The target is an AraC-type arabinose-binding/dimerisation domain-containing protein.

Target sequence: MRWDELRGSREDRPTLMIKKLIRFLGCVVQIHKFAAADREGCFHTHPAWALRVVLWGGYVEETGCGRWRVWFPGRIGIVRPSYEHRIAGLMNGKSSWSLWVRGPKVAPIKLRGY

Starting minibinder: AFLREFDRFQRRAEEWMNRQMKKAAKKTSGDGSPELKRRVMEEPIKVIPEEFKKFIRKARRSLLRELFA

This is the structural model for those sequences.
């Protein structure tokens, strides 16, 4: 499978892999594979509003304000562009797969601690 | 009903995780929860109580049953 984007807070491997499936009306439907946790202290925001759906694996995230959230497969959520977080851990220690429906880009991605 | 119950268990798991992080910080007189953070970074499923894992397995079974109904 070819990945369209690779992102990372780690030097040794990508933490997120993205495949773009469908484009319509300024939105993009994507598959997200989290392959590793982000480094401690490495937070990011998002370029757009998005809908996230965890499909397999699951993960724990840490928000920029220090709160911890747990994402089991089946959880659905909305992501605001200003939402700052990092993937703090993958449930099975290996990977987590999500469906990501991204809206039109309205903001730059801000990185902290990278 | 199922989605509401699933959301309730997700929120309870989050509350538990945040309580554990707060308790660990107290024990180390500050922001000292490196062991708990490391365990969460490595394999959170082993840190999360079995009751939450049992619910998730049950929820998967119910979803599969509905898809094949």
């Amino acid at each position: 499978m070819r990945w369209d984007e690779l992102r990372g807070s780690r030097e040794d491997r990508p933490t997120l892999m993205i495949k773009k499936l469908i484009r319509f009306l300024g939105c993009v439907v994507q598959i997200h594979k989290f392959a590793a946790a982000d480094r401690e202290g490495c937070f990011h925001t998002h370029p757009a509003w998005a809908l996230r759906v965890v499909l397999w694996g699951g993960y724990v995230e840490e928000t920029g304000c220090g709160r911890w959230r747990v994402w089991f497969p089946g959880r659905i959520g909305i992501v605001r562009p200003s939402y700052e977080h990092r993937i703090a851990g993958l449930m099975n220690g290996k990977s987590s797969w999500s469906l990501w429906v991204r809206g039109p880009k309205v903001a730059p991605i801000k990185l902290r601690g990278y | 009903a199922f989605l509401r119950e699933f959301d309730r268990f997700q929120r309870r798991a989050e509350e538990w995780m945040n309580r554990q992080m707060k308790k660990a910080a107290k024990k180390t007189s500050g922001d000292g929860s490196p062991e708990l953070k490391r365990r969460v970074m490595e394999e959170p499923i082993k840190v999360i109580p079995e009751e939450f894992k049992k619910f998730i397995r049950k929820a998967r079974r119910s979803l599969l049953r509905e898809l094949f109904a």

All structures and outcomes here come from computed predictions, and no affinity has been measured.

## Variant 1: I48→L

The binder's I48, in helix 2, rests against the target's F72 and M91. With leucine there, the prediction is essentially level, and the starting design remains the parent sequence. L48 keeps both partners, while binder residues F6 and A13 gain contact with F72 to no net benefit. In this pose, either isomer seems to suit the hydrophobic patch.

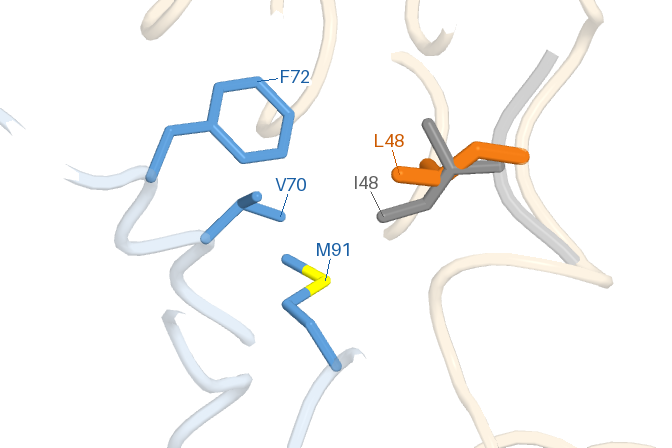
I48→L beside target V70, F72 and M91, with the old side chain gray, the new one orange and target residues blue. In every panel, a dashed line is a polar contact in that particular model; the discussion ignores those that don't recur across predictions.

## Variant 2: N18→I

In helix 1, the binder's N18 touches target R67 and W68 and hydrogen-bonds to the W68 backbone. The isoleucine variant comes out far behind in the prediction and is dropped. It cannot be placed reliably on the target. Isoleucine has no polar group to offer the backbone of this target strand, a likely cause of the loss.

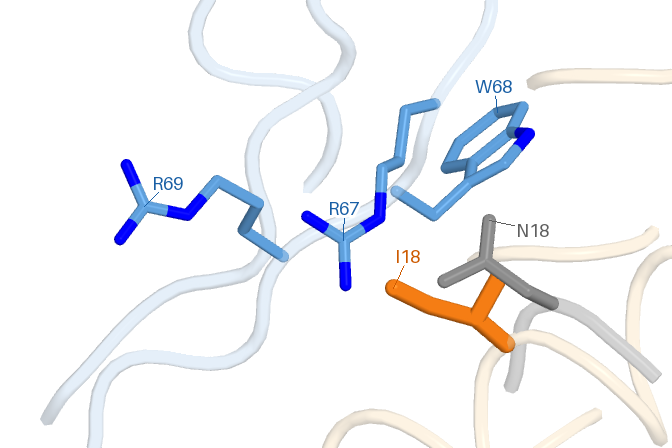
N18→I overlaid on the parent pose, near target R67, W68 and R69.

## Variant 3: V40→A and E43→D

Two helix 2 side chains are shortened: binder V40, which meets target V60, and binder E43, which meets target N92. The modelled interface deteriorates sharply, so neither change is kept. No dependable pose emerges. The shorter residues may fall short of their partners, but their separate effects are unknown.

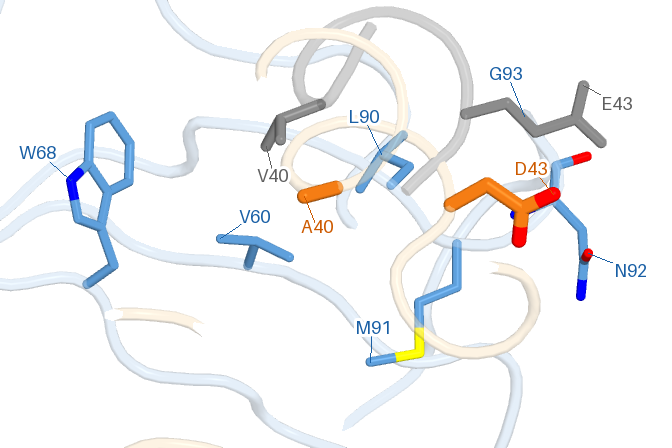
V40→A and E43→D among target V60, W68, M91 and N92.

## Variant 4: I45→V

The binder's I45, in helix 2, lies against target M91, and their backbones share a hydrogen bond. The valine variant is predicted to bind more weakly and is set aside. Both interactions survive, so the contacts alone do not explain the decline. Being one carbon smaller, valine may fill the space less completely.

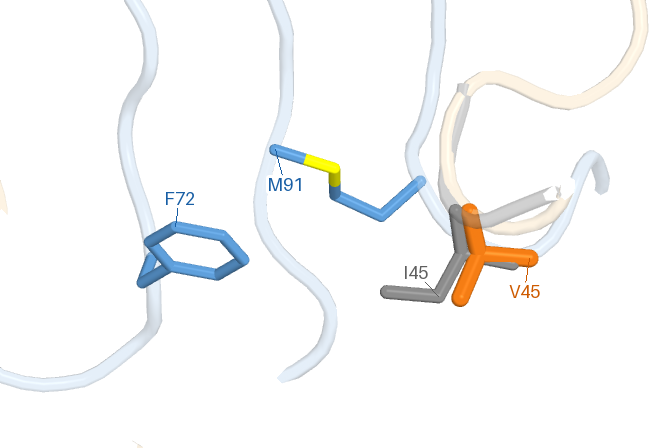
I45→V next to target F72 and M91.

## Variant 5: M21→I

Binder M21 extends from helix 1 to the target's W68. Isoleucine here is predicted to destabilize the complex severely, and methionine stays. The variant's position on the target becomes uncertain. Both residues are hydrophobic, so shape probably matters: flexible methionine can lie along an indole ring in ways that shorter, β-branched isoleucine cannot.

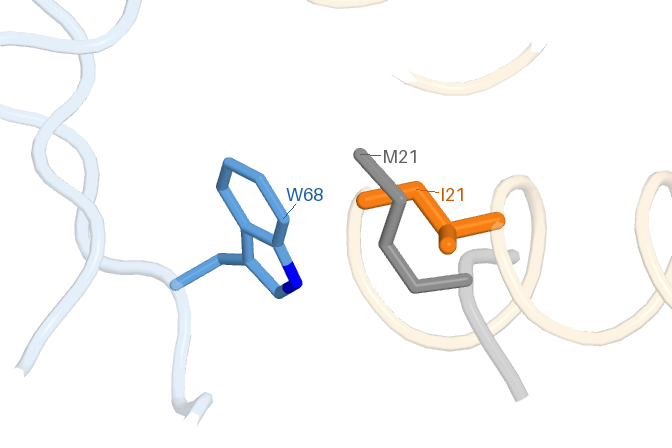
M21→I beside target W68.

## Variant 6: F6→Y and E14→W

Both changes are in helix 1. Binder F6 touches target G74 and R75, while binder E14 forms salt bridges with target R69 and R75 and a hydrogen bond to the target's V70 backbone. The pair is far inferior by the score and is discarded, with no credible pose. Exchanging a carboxylate between arginines for a bulky neutral ring is a plausible cause, although the tyrosine may contribute too.

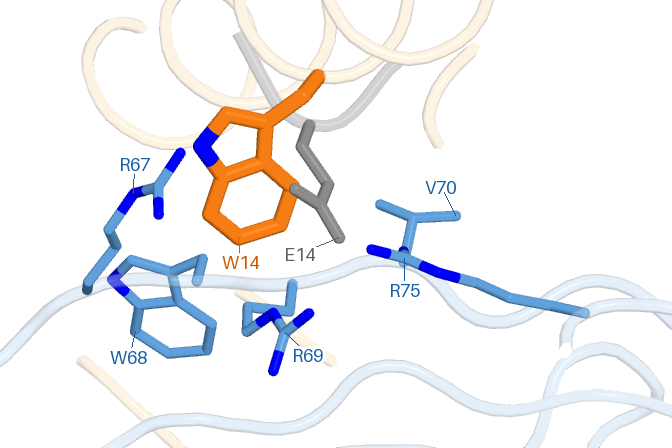
E14→W overlaid on the parent pose, near target R69, V70 and R75.

## Variant 7: P49→V

The binder's P49 sits in helix 2 without any consistent target contact. With valine, the modelled interface improves, and this variant becomes the parent sequence.

V49 reaches target M91, and the pose shifts so that binder F6, F9 and A13 all meet target F72. Binder Q10 gives up its hydrogen bonds to the target's V70 and F72 backbone, and binder K37 leaves target W68. The added hydrophobic contact appears to outweigh these losses. Removing proline also restores a backbone NH, which may let the helix settle differently.

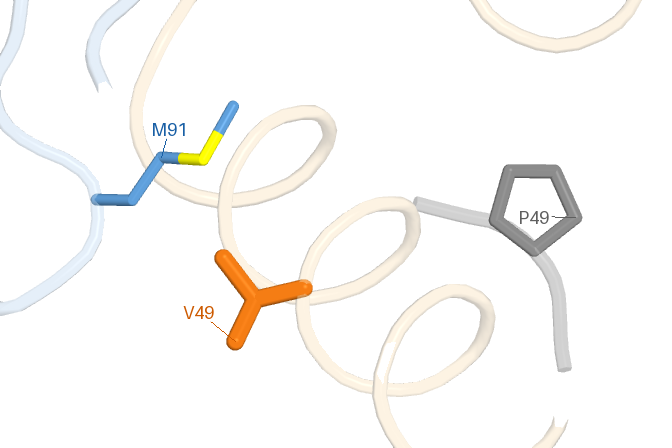
P49→V near target M91, with the earlier binder overlaid on the new pose.

## Variant 8: V49→L and F52→G

In helix 2 of the new parent, V49 touches target M91, and F52 covers target F72 and P73. Changing both is predicted to weaken binding greatly, and the parent is retained. L49 still reaches M91, but G52 only grazes F72. Binder M41 and I45 lose target A88 and V60, respectively, though binder M17 gains target W68. The missing ring and glycine's poor helix propensity are likely causes, but leucine's share cannot be separated.

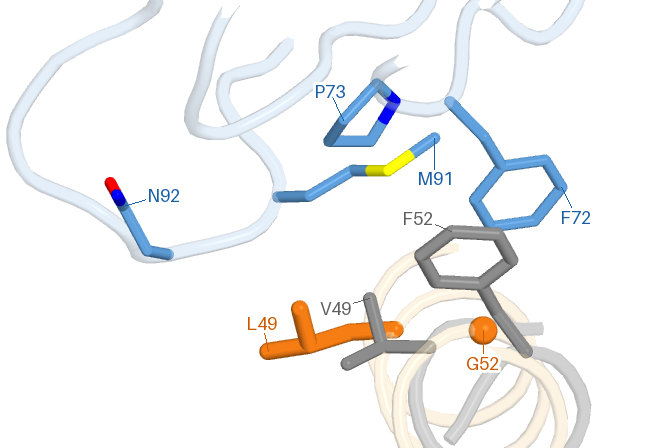
V49→L and F52→G with target F72, P73 and M91.

## Variant 9: P34→A

Binder P34, early in helix 2, touches E40 in a target loop. Alanine leaves the prediction about where it was, so the parent stands. A34 has no lasting contact with the target, which suggests that the proline's contact contributes little.

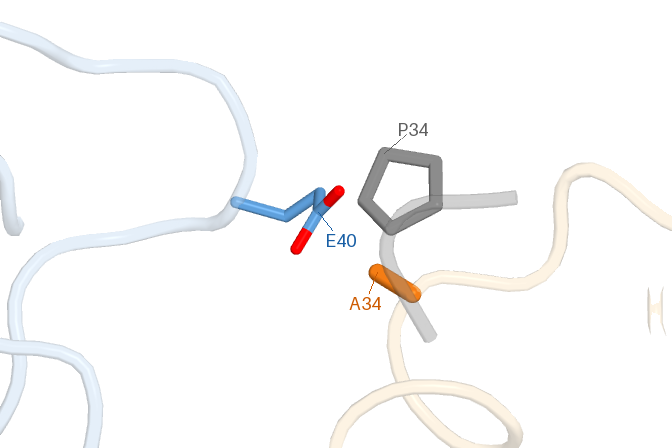
P34→A near target E40.

## Variant 10: F52→V

This change alters only the binder's F52, the ring lying against target F72 and P73. The variant falls far behind in the prediction and is not carried forward. Its binding mode is unresolved. Together with the glycine variant, this suggests that the target loop needs a broad side chain, probably an aromatic one that can meet both rings.

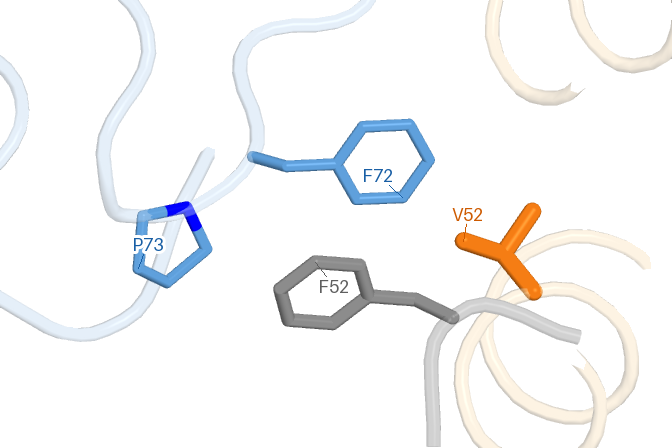
F52→V overlaid on the parent pose, beside target F72 and P73.

## Variant 11: I48→L

Leucine is tried again at binder position 48, where isoleucine now touches target V70 in the shifted pose. The variant is predicted to bind more tightly and becomes the parent sequence. L48 keeps V70 and adds target F72, perhaps because branching farther from the backbone lets it span the two. The same change was neutral before P49→V, so its value appears to depend on how the helix sits.

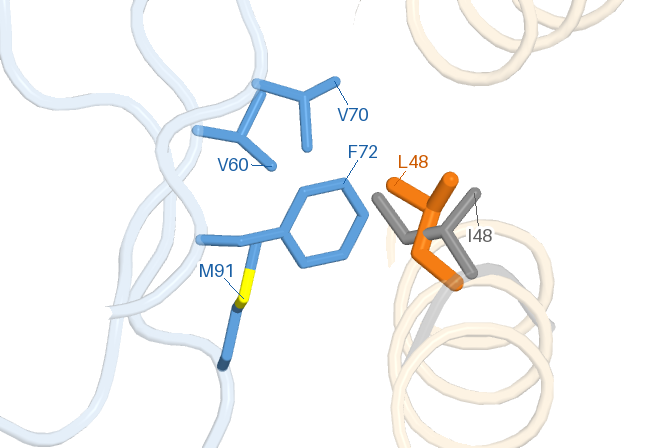
I48→L among target V60, V70, F72 and M91.

## Variant 12: Q10→D

The binder's Q10, in helix 1, lies alongside target R75. Aspartate proves far inferior by the score, and glutamine is kept. D10 maintains the contact and even forms a salt bridge with R75, so the contacts do not account for the result. Aspartate's low helix propensity, or repulsion from binder E14 one turn away, may cost more than the ion pair returns.

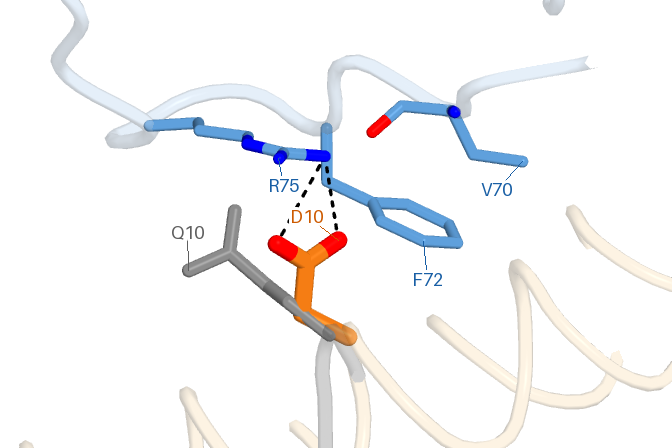
Q10→D with target V70, F72 and R75.

## Variant 13: M41→L

Binder M41, in helix 2, contacts target W68 and A88. Predicted binding is much the same with leucine, and the parent is unchanged. L41 holds both partners. Elsewhere, binder M17 gains target W68 and binder I45 gains target G89, while binder P34 loses target E40. This site seems to accept either medium-sized hydrophobic residue.

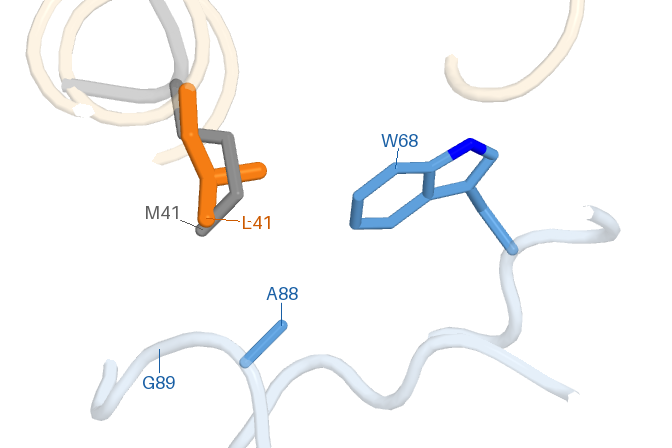
M41→L beside target W68, A88 and G89.

## Variant 14: E14→R

Arginine reverses the charge of binder E14, which pairs with target R69 and R75 and hydrogen-bonds to the target's V70 backbone. The change is predicted to destabilize the complex strongly and is rejected. No trustworthy pose is found. A positive side chain forfeits the salt bridges and is probably repelled by both arginines.

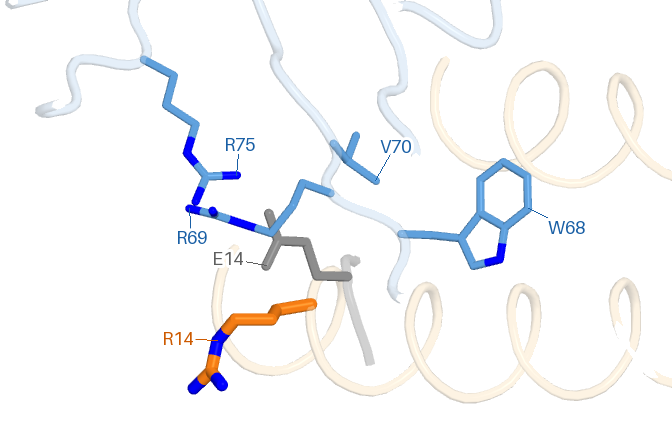
E14→R overlaid on the parent pose, near target R69, V70 and R75.

## Variant 15: Q10→E and E14→Q

These changes move a negative charge one turn along helix 1, from binder position 14, between target R69 and R75, to position 10, which touches only R75. The modelled interface deteriorates badly, and both are dropped. The binder has no well-defined placement. Net charge is unchanged, so the acid's location probably matters, but either change could be responsible.

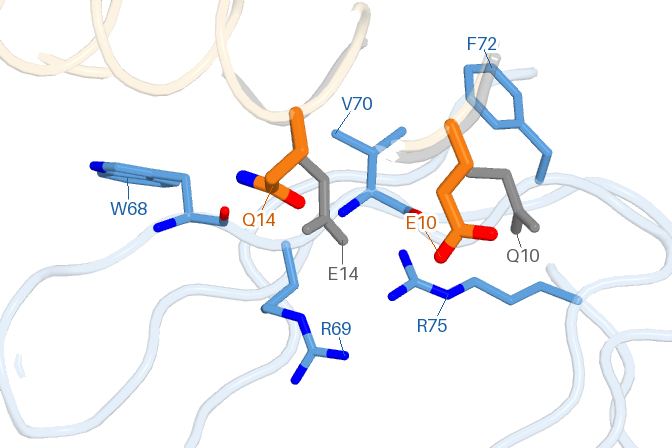
Q10→E and E14→Q overlaid on the parent pose, near target R69, V70 and R75.

## Variant 16: E14→D

Aspartate shortens the binder's acid facing target R69, V70 and R75. The two sequences are roughly tied in the prediction, and the parent keeps glutamate. D14 retains the R75 salt bridge and the V70 backbone hydrogen bond, and touches R69 without forming an ion pair. Binder A13 gains target V70, while binder F6 and P34 lose target F72 and E40, respectively. The carboxylate seems to matter more than its exact reach.

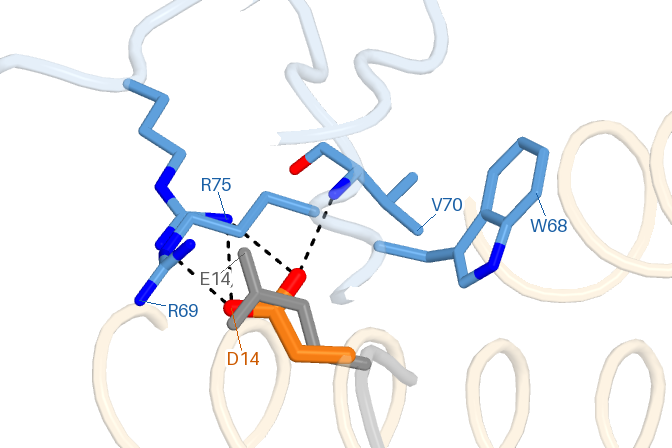
E14→D with target R69, V70 and R75.

## Variant 17: E14→Y

Tyrosine replaces binder E14 at the same site beside target R69, V70 and R75. Much weaker binding is predicted, and the change is abandoned. The pose is too uncertain to read contacts from. Tyrosine can hydrogen-bond and stack with arginine, but apparently neither makes up for a compact negative group.

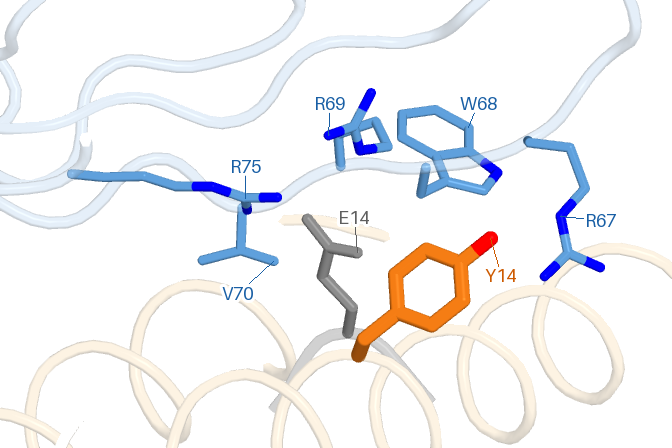
E14→Y overlaid on the parent pose, near target R69, V70 and R75.

## Variant 18: K37→R and P44→T

In helix 2, binder K37 forms a salt bridge with target E40, while binder P44 has had no regular target contact in this parent. The variant comes out ahead in the prediction, and both changes are kept.

R37 pairs with target E40 and E62, despite approaching the target's positively charged R86. T44 makes no consistent contact. Binder M17 gains target W68, binder P34 loses target E40, and binder R38 is no longer close to the like charge of target R10. Arginine's broad charged group may suit the neighboring acids, and removing a proline may help the helix, but neither change is tested alone.

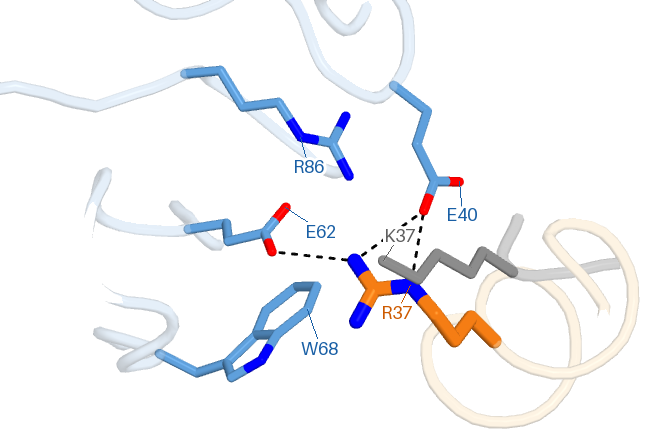
K37→R among target E40, E62, W68 and R86.

## The resulting design

Variant 18 is the best overall, carrying K37→R, P44→T, I48→L and P49→V. It comes out far ahead of the starting design in the prediction, and its interface is modelled with confidence.

Final sequence: AFLREFDRFQRRAEEWMNRQMKKAAKKTSGDGSPELRRRVMEETIKVLVEEFKKFIRKARRSLLRELFA

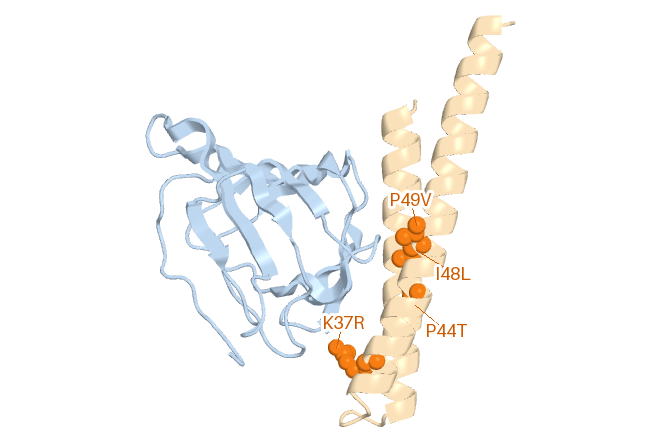
The final complex, with the target pale blue, the binder pale orange and side chains that differ from the start as orange spheres.

## What the target wants

The predictions favor broad hydrophobic coverage of target V70, F72, P73 and M91. On the binder, that means phenylalanine at 52, leucine at 48 in the shifted pose, valine over proline at 49, and isoleucine over valine at 45. Binder F6, F9 and A13 also gather around target F72. Target W68 is covered by binder M17, M21 and M41, with leucine tolerated at 41.

Among polar residues, the predictions favor glutamate or aspartate at binder position 14, facing target R69 and R75, and asparagine at 18 for the target's W68 backbone. Arginine at 37 pairs with target E40 and E62, though its predicted benefit is seen only together with T44.

They disfavor neutral or positive residues at binder position 14, isoleucine at 18 or 21, small side chains at 52, and aspartate at 10, even with its added salt bridge. Shortening binder V40 and E43 together is also unfavorable in the starting pose.